Binder replacements at a mixed nonpolar and charged site on ArsN2

The site on the arsenic resistance N-acetyltransferase ArsN2, from an unclassified Pseudoxanthomonas, posed a problem of mixed chemistry. Leucine, valine and phenylalanine side chains lay among several carboxylates and a lysine, so the 70-residue minibinder had to cover nonpolar surface while accommodating charges. All structures and outcomes here were computed, and none was measured.

Target sequence: MTTIRFATEDDLPHLLALLKQSSLPTEDLVDADVAFLVADSDGTMAGVIGLQSFGTDALLRSLAVAADHRGQGLARRLVAELEAAARRRGIDTVYLLTQTAERFFLLQGFEALPRHEAPATLQASAEFRSLCPASAVCMRKRLTRSVA

Starting binder: MSASDFRLVRDGDNVSVFYRDFVVRLRKEGEFYKAELYEKGVYKMSMRKKIKNRYKLGFLADYLIYKYLQ

Folding the sequences together gives this model.
Amino acid sequence: MTTIRFATEDDLPHLLALLKQSSLPTEDLVDADVAFLVADSDGTMAGVIGLQSFGTDALLRSLAVAADHRGQGLARRLVAELEAAARRRGIDTVYLLTQTAERFFLLQGFEALPRHEAPATLQASAEFRSLCPASAVCMRKRLTRSVA
Amino acid sequence: MSASDFRLVRDGDNVSVFYRDFVVRLRKEGEFYKAELYEKGVYKMSMRKKIKNRYKLGFLADYLIYKYLQ
């Protein structure tokens, strides 16, 4: 059984290992305001995703699924839980940069946009400035607010 | 990289991080932490950083190792 929960300090070794194994950046995490969700599969870390807040905007980053847990819809579940967490934190729009997963994120309701159209606060981030190649596609999803 | 490679040990306000041949000793000094990097027992470098949340100490150690390996 796999559950998705917020990371604790005790998760940090496994979380860092998974990010490094997935060639995802970790060097800015000491300064970045990132809330991590982890997928816990019977005591094994099967996946991770990060929500980096910039006021009412946020960056989806650090999405990784362990190799032996791929193909089971876990990335989709992690994105859904990140969106729920973002709504609870008052986030209006989630952005991301991706080189290889544009189609996956399109299926999650994200849309591509020119990188320069992202908010200035995100453009100043380490991810936008240096950590992700200029060739990465920028995508966003506006989170729906209930009118009821 | 194995998750068992990266280990964090607490001693009150202080923390030690073990990663392969590296040890990062994190000592609280007021609002700052002094992080000292050792490789195979030999001092290599240090930095000080204001850390408000202990959750960040593992990331500070990782950052110092990253900087050393640049």

The binder's first helix set Phe59 against target Leu12, Leu16, Leu29, Val30 and Phe36, with the binder's Lys56 and Asp62 making polar contacts on either side. Each variant was made from the working design, meaning the best one up to that point.

For M1N, predicted binding was greatly weakened relative to the starting design. The binder's terminal Met1 had rested on target Ala17, and the variant could not be placed reliably. That small contact hardly explained so large a loss.

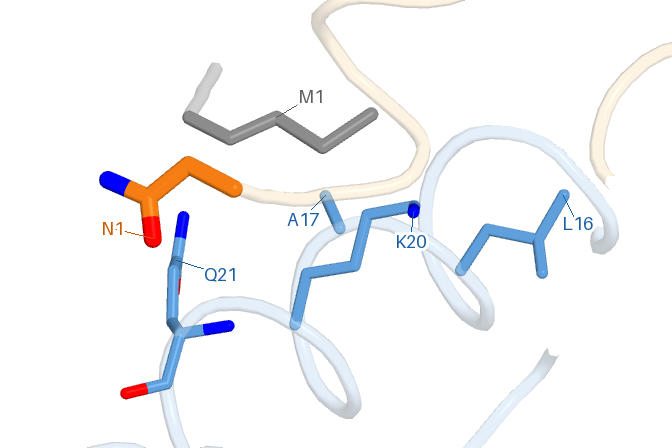
M1N overlaid on the earlier pose near target Ala17, with the old side chain gray, the new one orange and target residues blue. Here and below, any dashes link polar atoms that lie close in one sampled model; the description keeps to bonds found in a majority of the models.

Relative to the working design, K49F/F59K was predicted to strongly disfavor complex formation. No dependable pose emerged. The binder gave up the salt bridge from strand residue Lys49 to target Asp31 and put a charge where Phe59 had met nonpolar side chains. Either could have been costly.

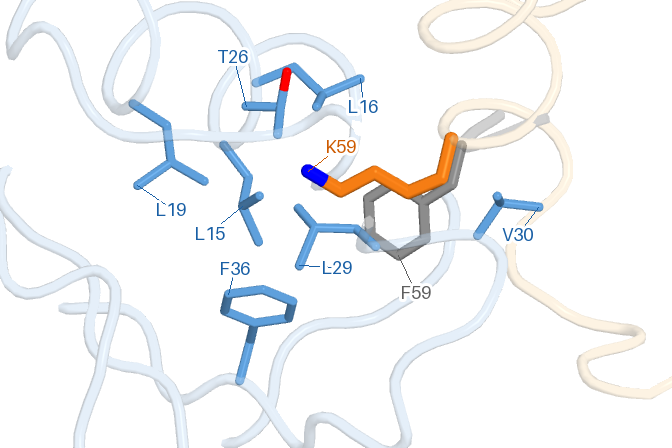
F59K overlaid on the earlier pose, among target Leu16, Leu29, Val30 and Phe36.

The binder bearing F59V/Y63F was predicted to stick far worse than the working design. Its position on the target was uncertain. Valine was probably too short to stand in for Phe59, although binder Tyr63, which had lain against target Glu27 and Val30, also lost its hydroxyl.

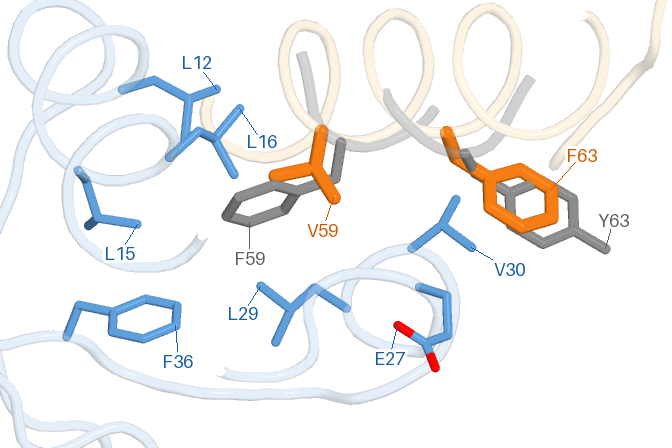
F59V/Y63F with target Leu12, Leu16, Glu27, Val30 and Phe36.

L8R/G58R on the binder sent predicted binding sharply down. Strand residue Leu8 had made no lasting contact, while helix residue Gly58 had grazed target Leu12 and Leu16. Bulky cations may have fitted poorly near these leucines, but there was no reliable complex to inspect.

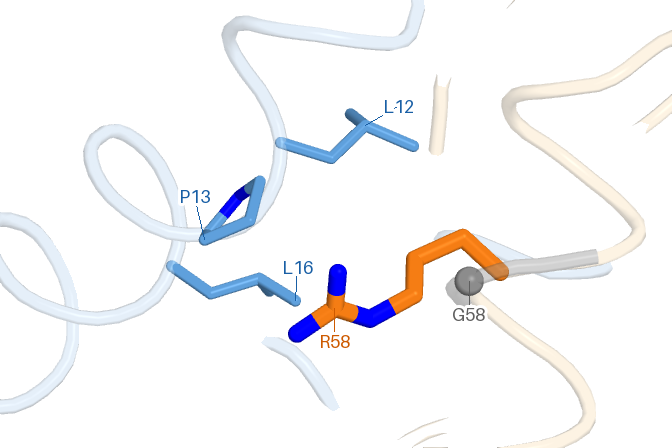
G58R overlaid on the earlier pose, beside target Leu12, Pro13 and Leu16.

The S4W/Y55L/G58V variant was expected to bind much more strongly, and it became the working design. On the binder helix, Tyr55 had touched target Thr8 and Glu9, whereas Leu55 met Glu9 and Leu12. Binder Val58 also reached target Leu12, plausibly improving nonpolar coverage, while Trp4 in the loop had no steady partner in this model. Elsewhere, binder Phe6 gained target Ala17 and Lys20, and binder Arg54 formed a salt bridge with target Glu9. The binder's Phe59 and Tyr63 lost target Leu12 and Glu27, respectively.

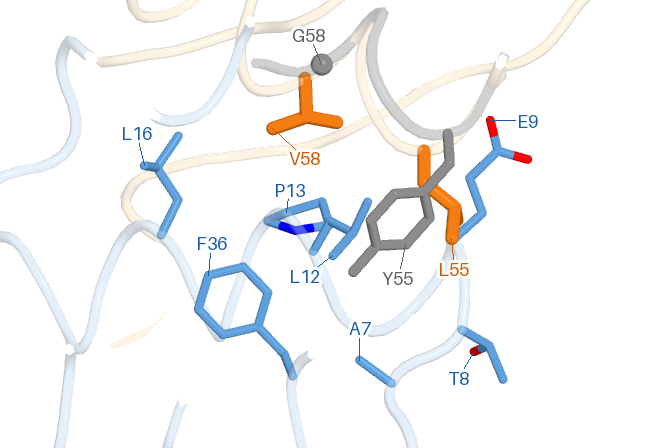
Y55L/G58V with target Thr8, Glu9, Leu12 and Leu16.

With L55V/L60V/D62P, the binder was predicted to bind far less tightly. No convincing pose was found. Binder Asp62 had touched target Leu16, paired with Lys20 and hydrogen-bonded to Thr26. Proline could make neither polar interaction and may have distorted the helix, while both valines shortened side chains that had reached the target.

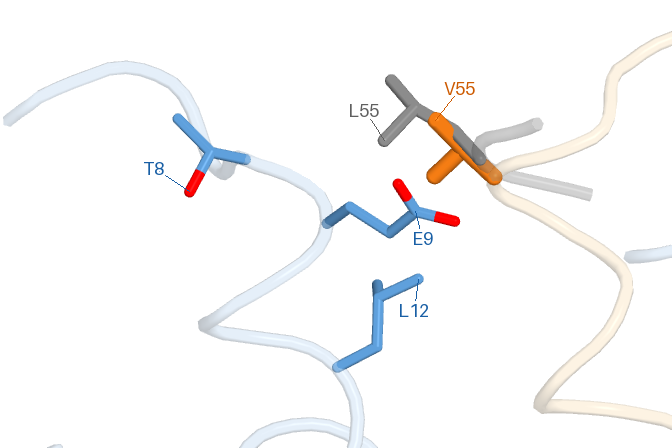
L55V beside target Thr8, Glu9 and Leu12.

For L8V, the prediction was improved binding, and the replacement was kept. In the binder's first strand, Leu8 had only brushed target Glu9 and Pro13, whereas Val8 settled against Pro13. Valine's compact shape and preference for strands may both have helped. Binder Tyr63 also regained target Glu27.

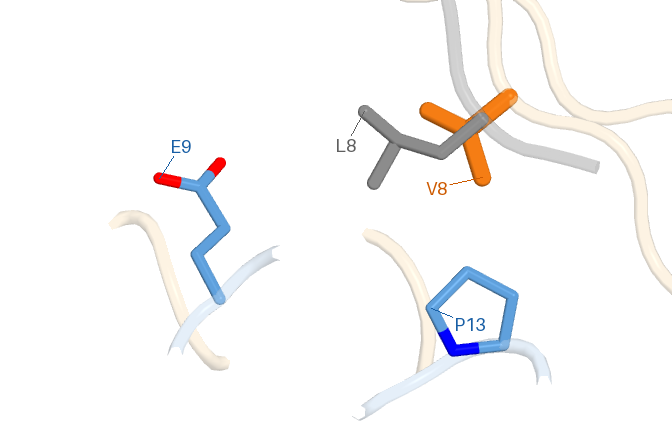
L8V beside target Glu9 and Pro13.

Compared with the working design, F6I/K56I/D62Y seemed in the model to strongly disfavor the complex. The variant had no trustworthy placement. It lacked the loop ring that had covered target Pro13, Leu16 and Lys20, the amine that had bonded to the backbone of target Leu29 and Ala32, and the carboxylate facing target Lys20. These losses could not be separated.

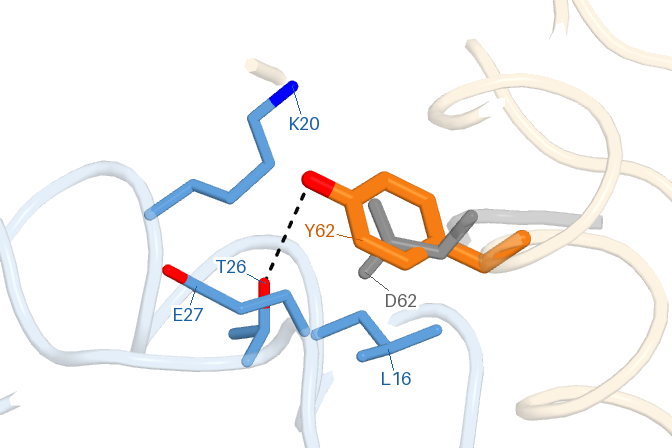
D62Y with target Leu16, Lys20, Thr26 and Glu27.

The binder carrying W4S/L55Y was predicted to hold the target less well. In the working design, Trp4 by now lay across target Ala17, Lys20 and Gln21. Ser4 instead touched target His14 and hydrogen-bonded to the Pro13 backbone. Binder Tyr55 kept the leucine's partners, so the missing indole was a plausible but unproven cause.

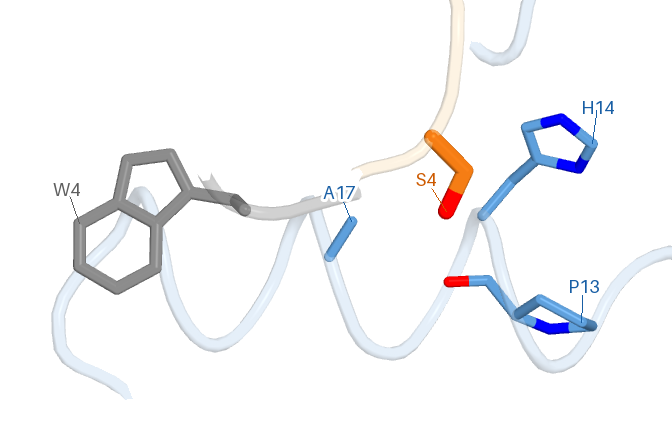
W4S near target Pro13, His14 and Ala17, with the old binder overlaid on the new pose.

L55K/L60Y on the binder moved predicted binding up, and both replacements were carried forward. These helix positions kept their partners, target Glu9 and Leu12 for Lys55 and target Val30 for Tyr60. Binder Phe59 recovered target Leu12, while binder Arg10 lost its salt bridge to target Asp10. Lysine may have suited the acidic surroundings, or tyrosine may have covered the valine better.

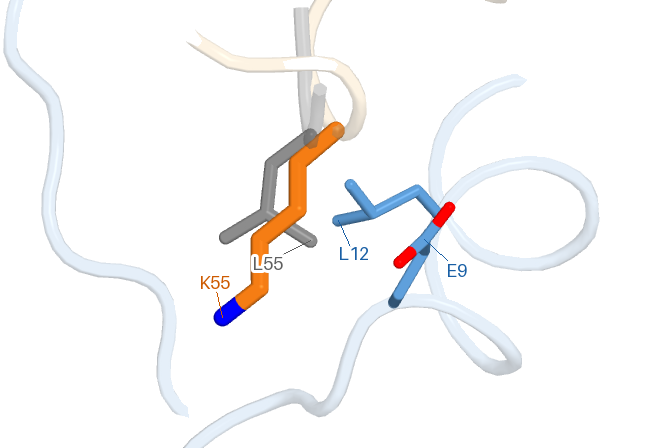
L55K beside target Glu9 and Leu12.

The W4S/K56A variant was expected to show much weaker binding than the working design. Binder Ser4 kept none of the tryptophan's contacts. Ala56 lost the lysine's hydrogen bonds to the backbone of target Leu29 and Ala32 and scarcely reached Val30, so two separate attachments were apparently loosened at once.

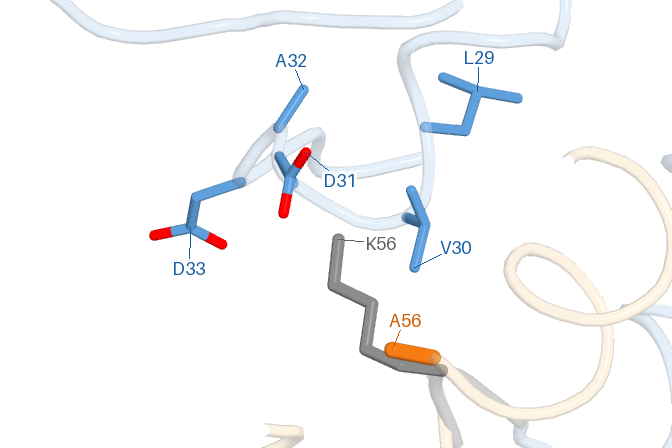
K56A with target Leu29, Val30 and Ala32.

With W4N/Y19D/K49L, modelled binding was far less tight. No pose could be trusted. Besides removing the binder's indole and its salt bridge to target Asp31, the changes took away strand residue Tyr19, which had leaned on target Lys20. Any attraction between the new aspartate and that lysine evidently did not compensate.

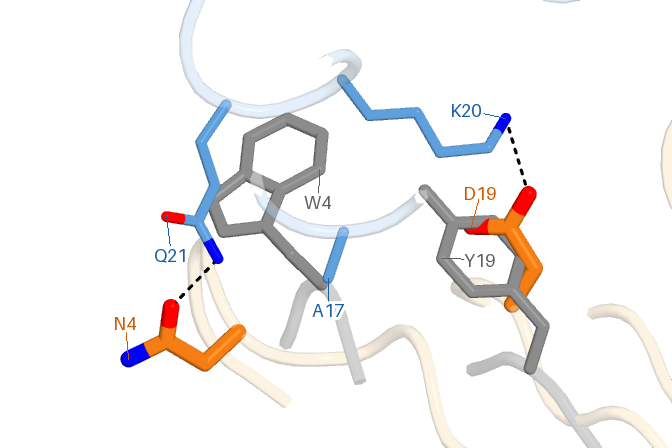
W4N/Y19D with target Ala17, Lys20 and Gln21.

For Y66M, computed binding was weakened relative to the working design. Both side chains at this binder helix position lay against target Glu27, and binder Asp62 even added packing with target Lys20. The contacts did not explain the decline.

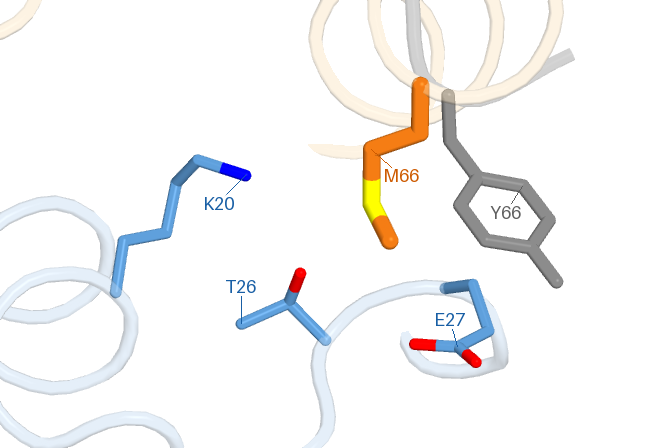
Y66M near target Lys20, Thr26 and Glu27.

Relative to the working design, Y19K/I51F/D62K was predicted to make complex formation much less favorable. The binder could not be positioned with confidence. Two partners of target Lys20 had become lysines, suggesting charge repulsion. The effect of enlarging binder loop residue Ile51, which had skimmed target Val30, remained unknown.

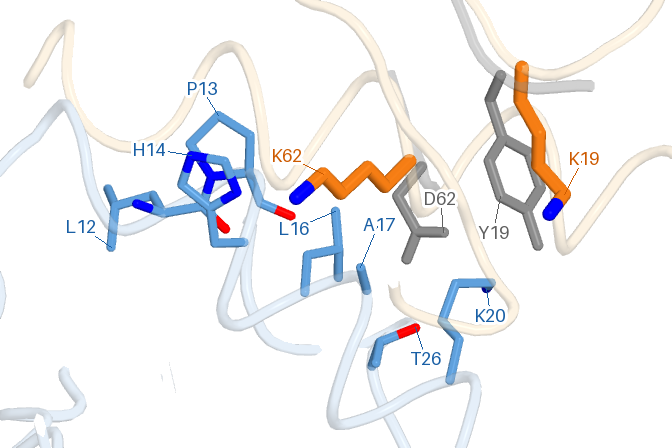
Y19K/D62K overlaid on the earlier pose, near target Leu16, Lys20 and Thr26.

The binder bearing F59Y was predicted to stick far worse than the working design. Tyr59 retained four of the phenylalanine's partners but lost target Leu15 and Phe36, and the binder's Trp4 and Val8 also shed contacts. The nonpolar patch probably offered the added hydroxyl too little room or no hydrogen-bond partner.

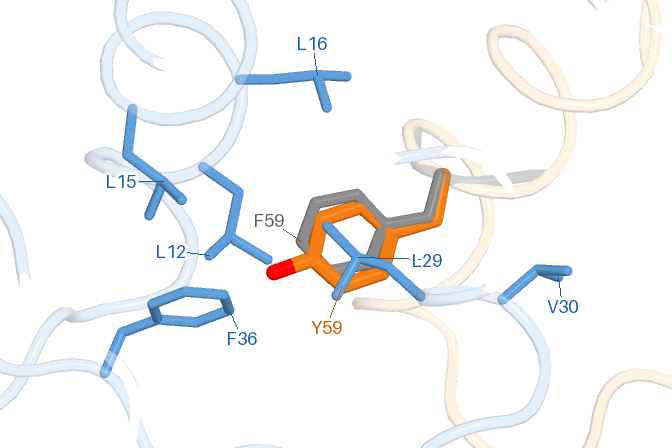
F59Y among target Leu12, Leu15, Leu16, Leu29, Val30 and Phe36.

V58G on the binder brought predicted binding steeply down. Val58 had rested on target Leu12, whereas glycine only grazed Leu16, and binder Trp4 came away from target Ala17, Lys20 and Gln21. This reversal isolated the valine's value, which may have come from filling space, steadying the helix, or both.

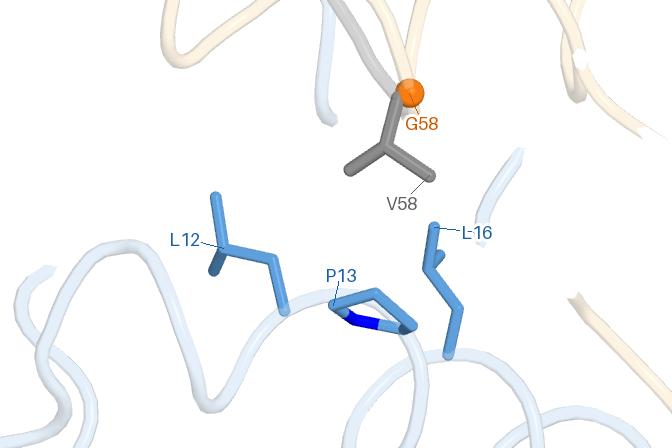
V58G beside target Leu12, Pro13 and Leu16.

The K55R variant was expected to bind about on par with the working design, and was not adopted. Arginine kept target Glu9 and Leu12, added Thr8 and hydrogen-bonded to the Ala7 backbone. The extra contacts brought no clear benefit, suggesting that either long cation sufficed.

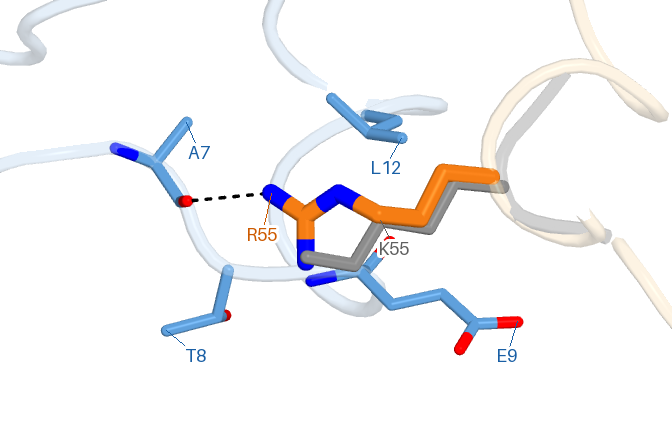
K55R with target Ala7, Thr8, Glu9 and Leu12.

With R10N/K56Y, the binder appeared in the prediction to bind less tightly. Its first strand lost the Arg10 salt bridge to target Glu9, and Tyr56 exchanged the lysine's backbone hydrogen bonds for one to target Asp33. That bond, and a new contact from binder Val58 to target Pro13, apparently fell short of replacing them.

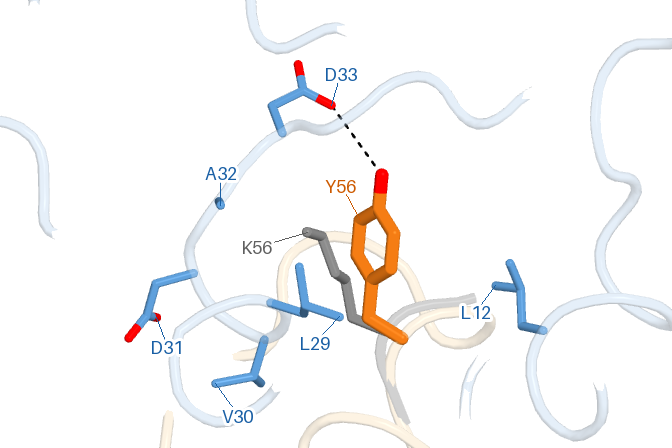
K56Y with target Leu29, Ala32 and Asp33.

For Y19K/I51V, predicted binding was greatly weakened. Binder Lys19 put a positive charge near target Lys20, where tyrosine had packed, and Val51 lost a marginal contact with target Val30. The binder's Phe6 and Lys55 also released target Ala17 and Leu12, respectively. Repulsion was a likely cause, though neither replacement was tested alone.

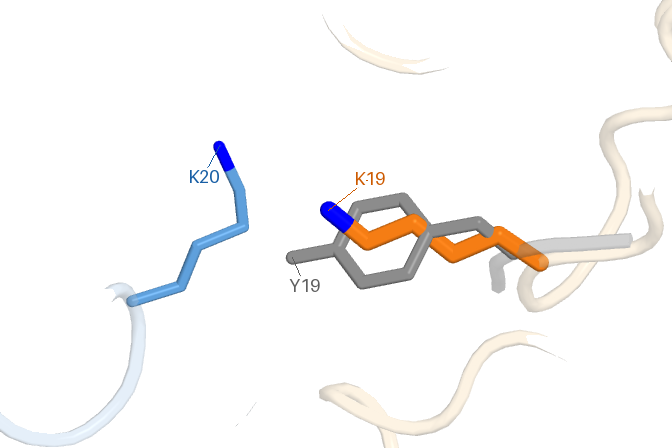
Y19K beside target Lys20.

The best design overall was the starting binder with S4W/L8V/Y55K/G58V/L60Y. It was predicted to bind far better than the start, and its interface was modelled with confidence.

Final binder: MSAWDFRVVRDGDNVSVFYRDFVVRLRKEGEFYKAELYEKGVYKMSMRKKIKNRKKLVFYADYLIYKYLQ

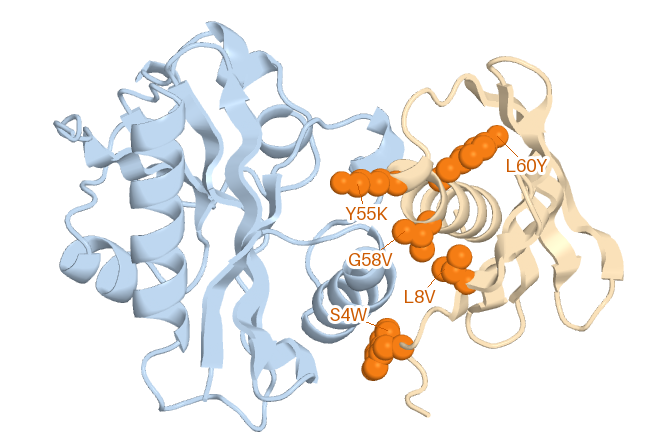
The final complex, with the target pale blue, the binder pale orange and side chains changed from the start as orange spheres.

Taken together, the predictions favored a nonpolar center, with binder Phe59 against the target's leucines, Val30 and Phe36, supported by compact valines at binder positions 58 and 8 on target Leu12 and Pro13. Around it, the favored binder had aromatic side chains at positions 4, 6 and 19 along the target helix bearing Lys20, and at 60, 63 and 66 over target Glu27 and Val30. Of these aromatics, only Tyr66 was tested alone.

Mostly on the evidence of combined replacements, the predictions also favored matched polar partners: binder Asp62 for target Lys20 and Thr26, binder Lys56 for the target backbone at Leu29 and Ala32, binder Lys49 for target Asp31, and long cations at binder positions 10 and 55 near target Glu9. They argued against a hydroxyl, a charge or a short side chain at binder position 59, glycine at 58, asparagine at 1, and positive charge facing target Lys20.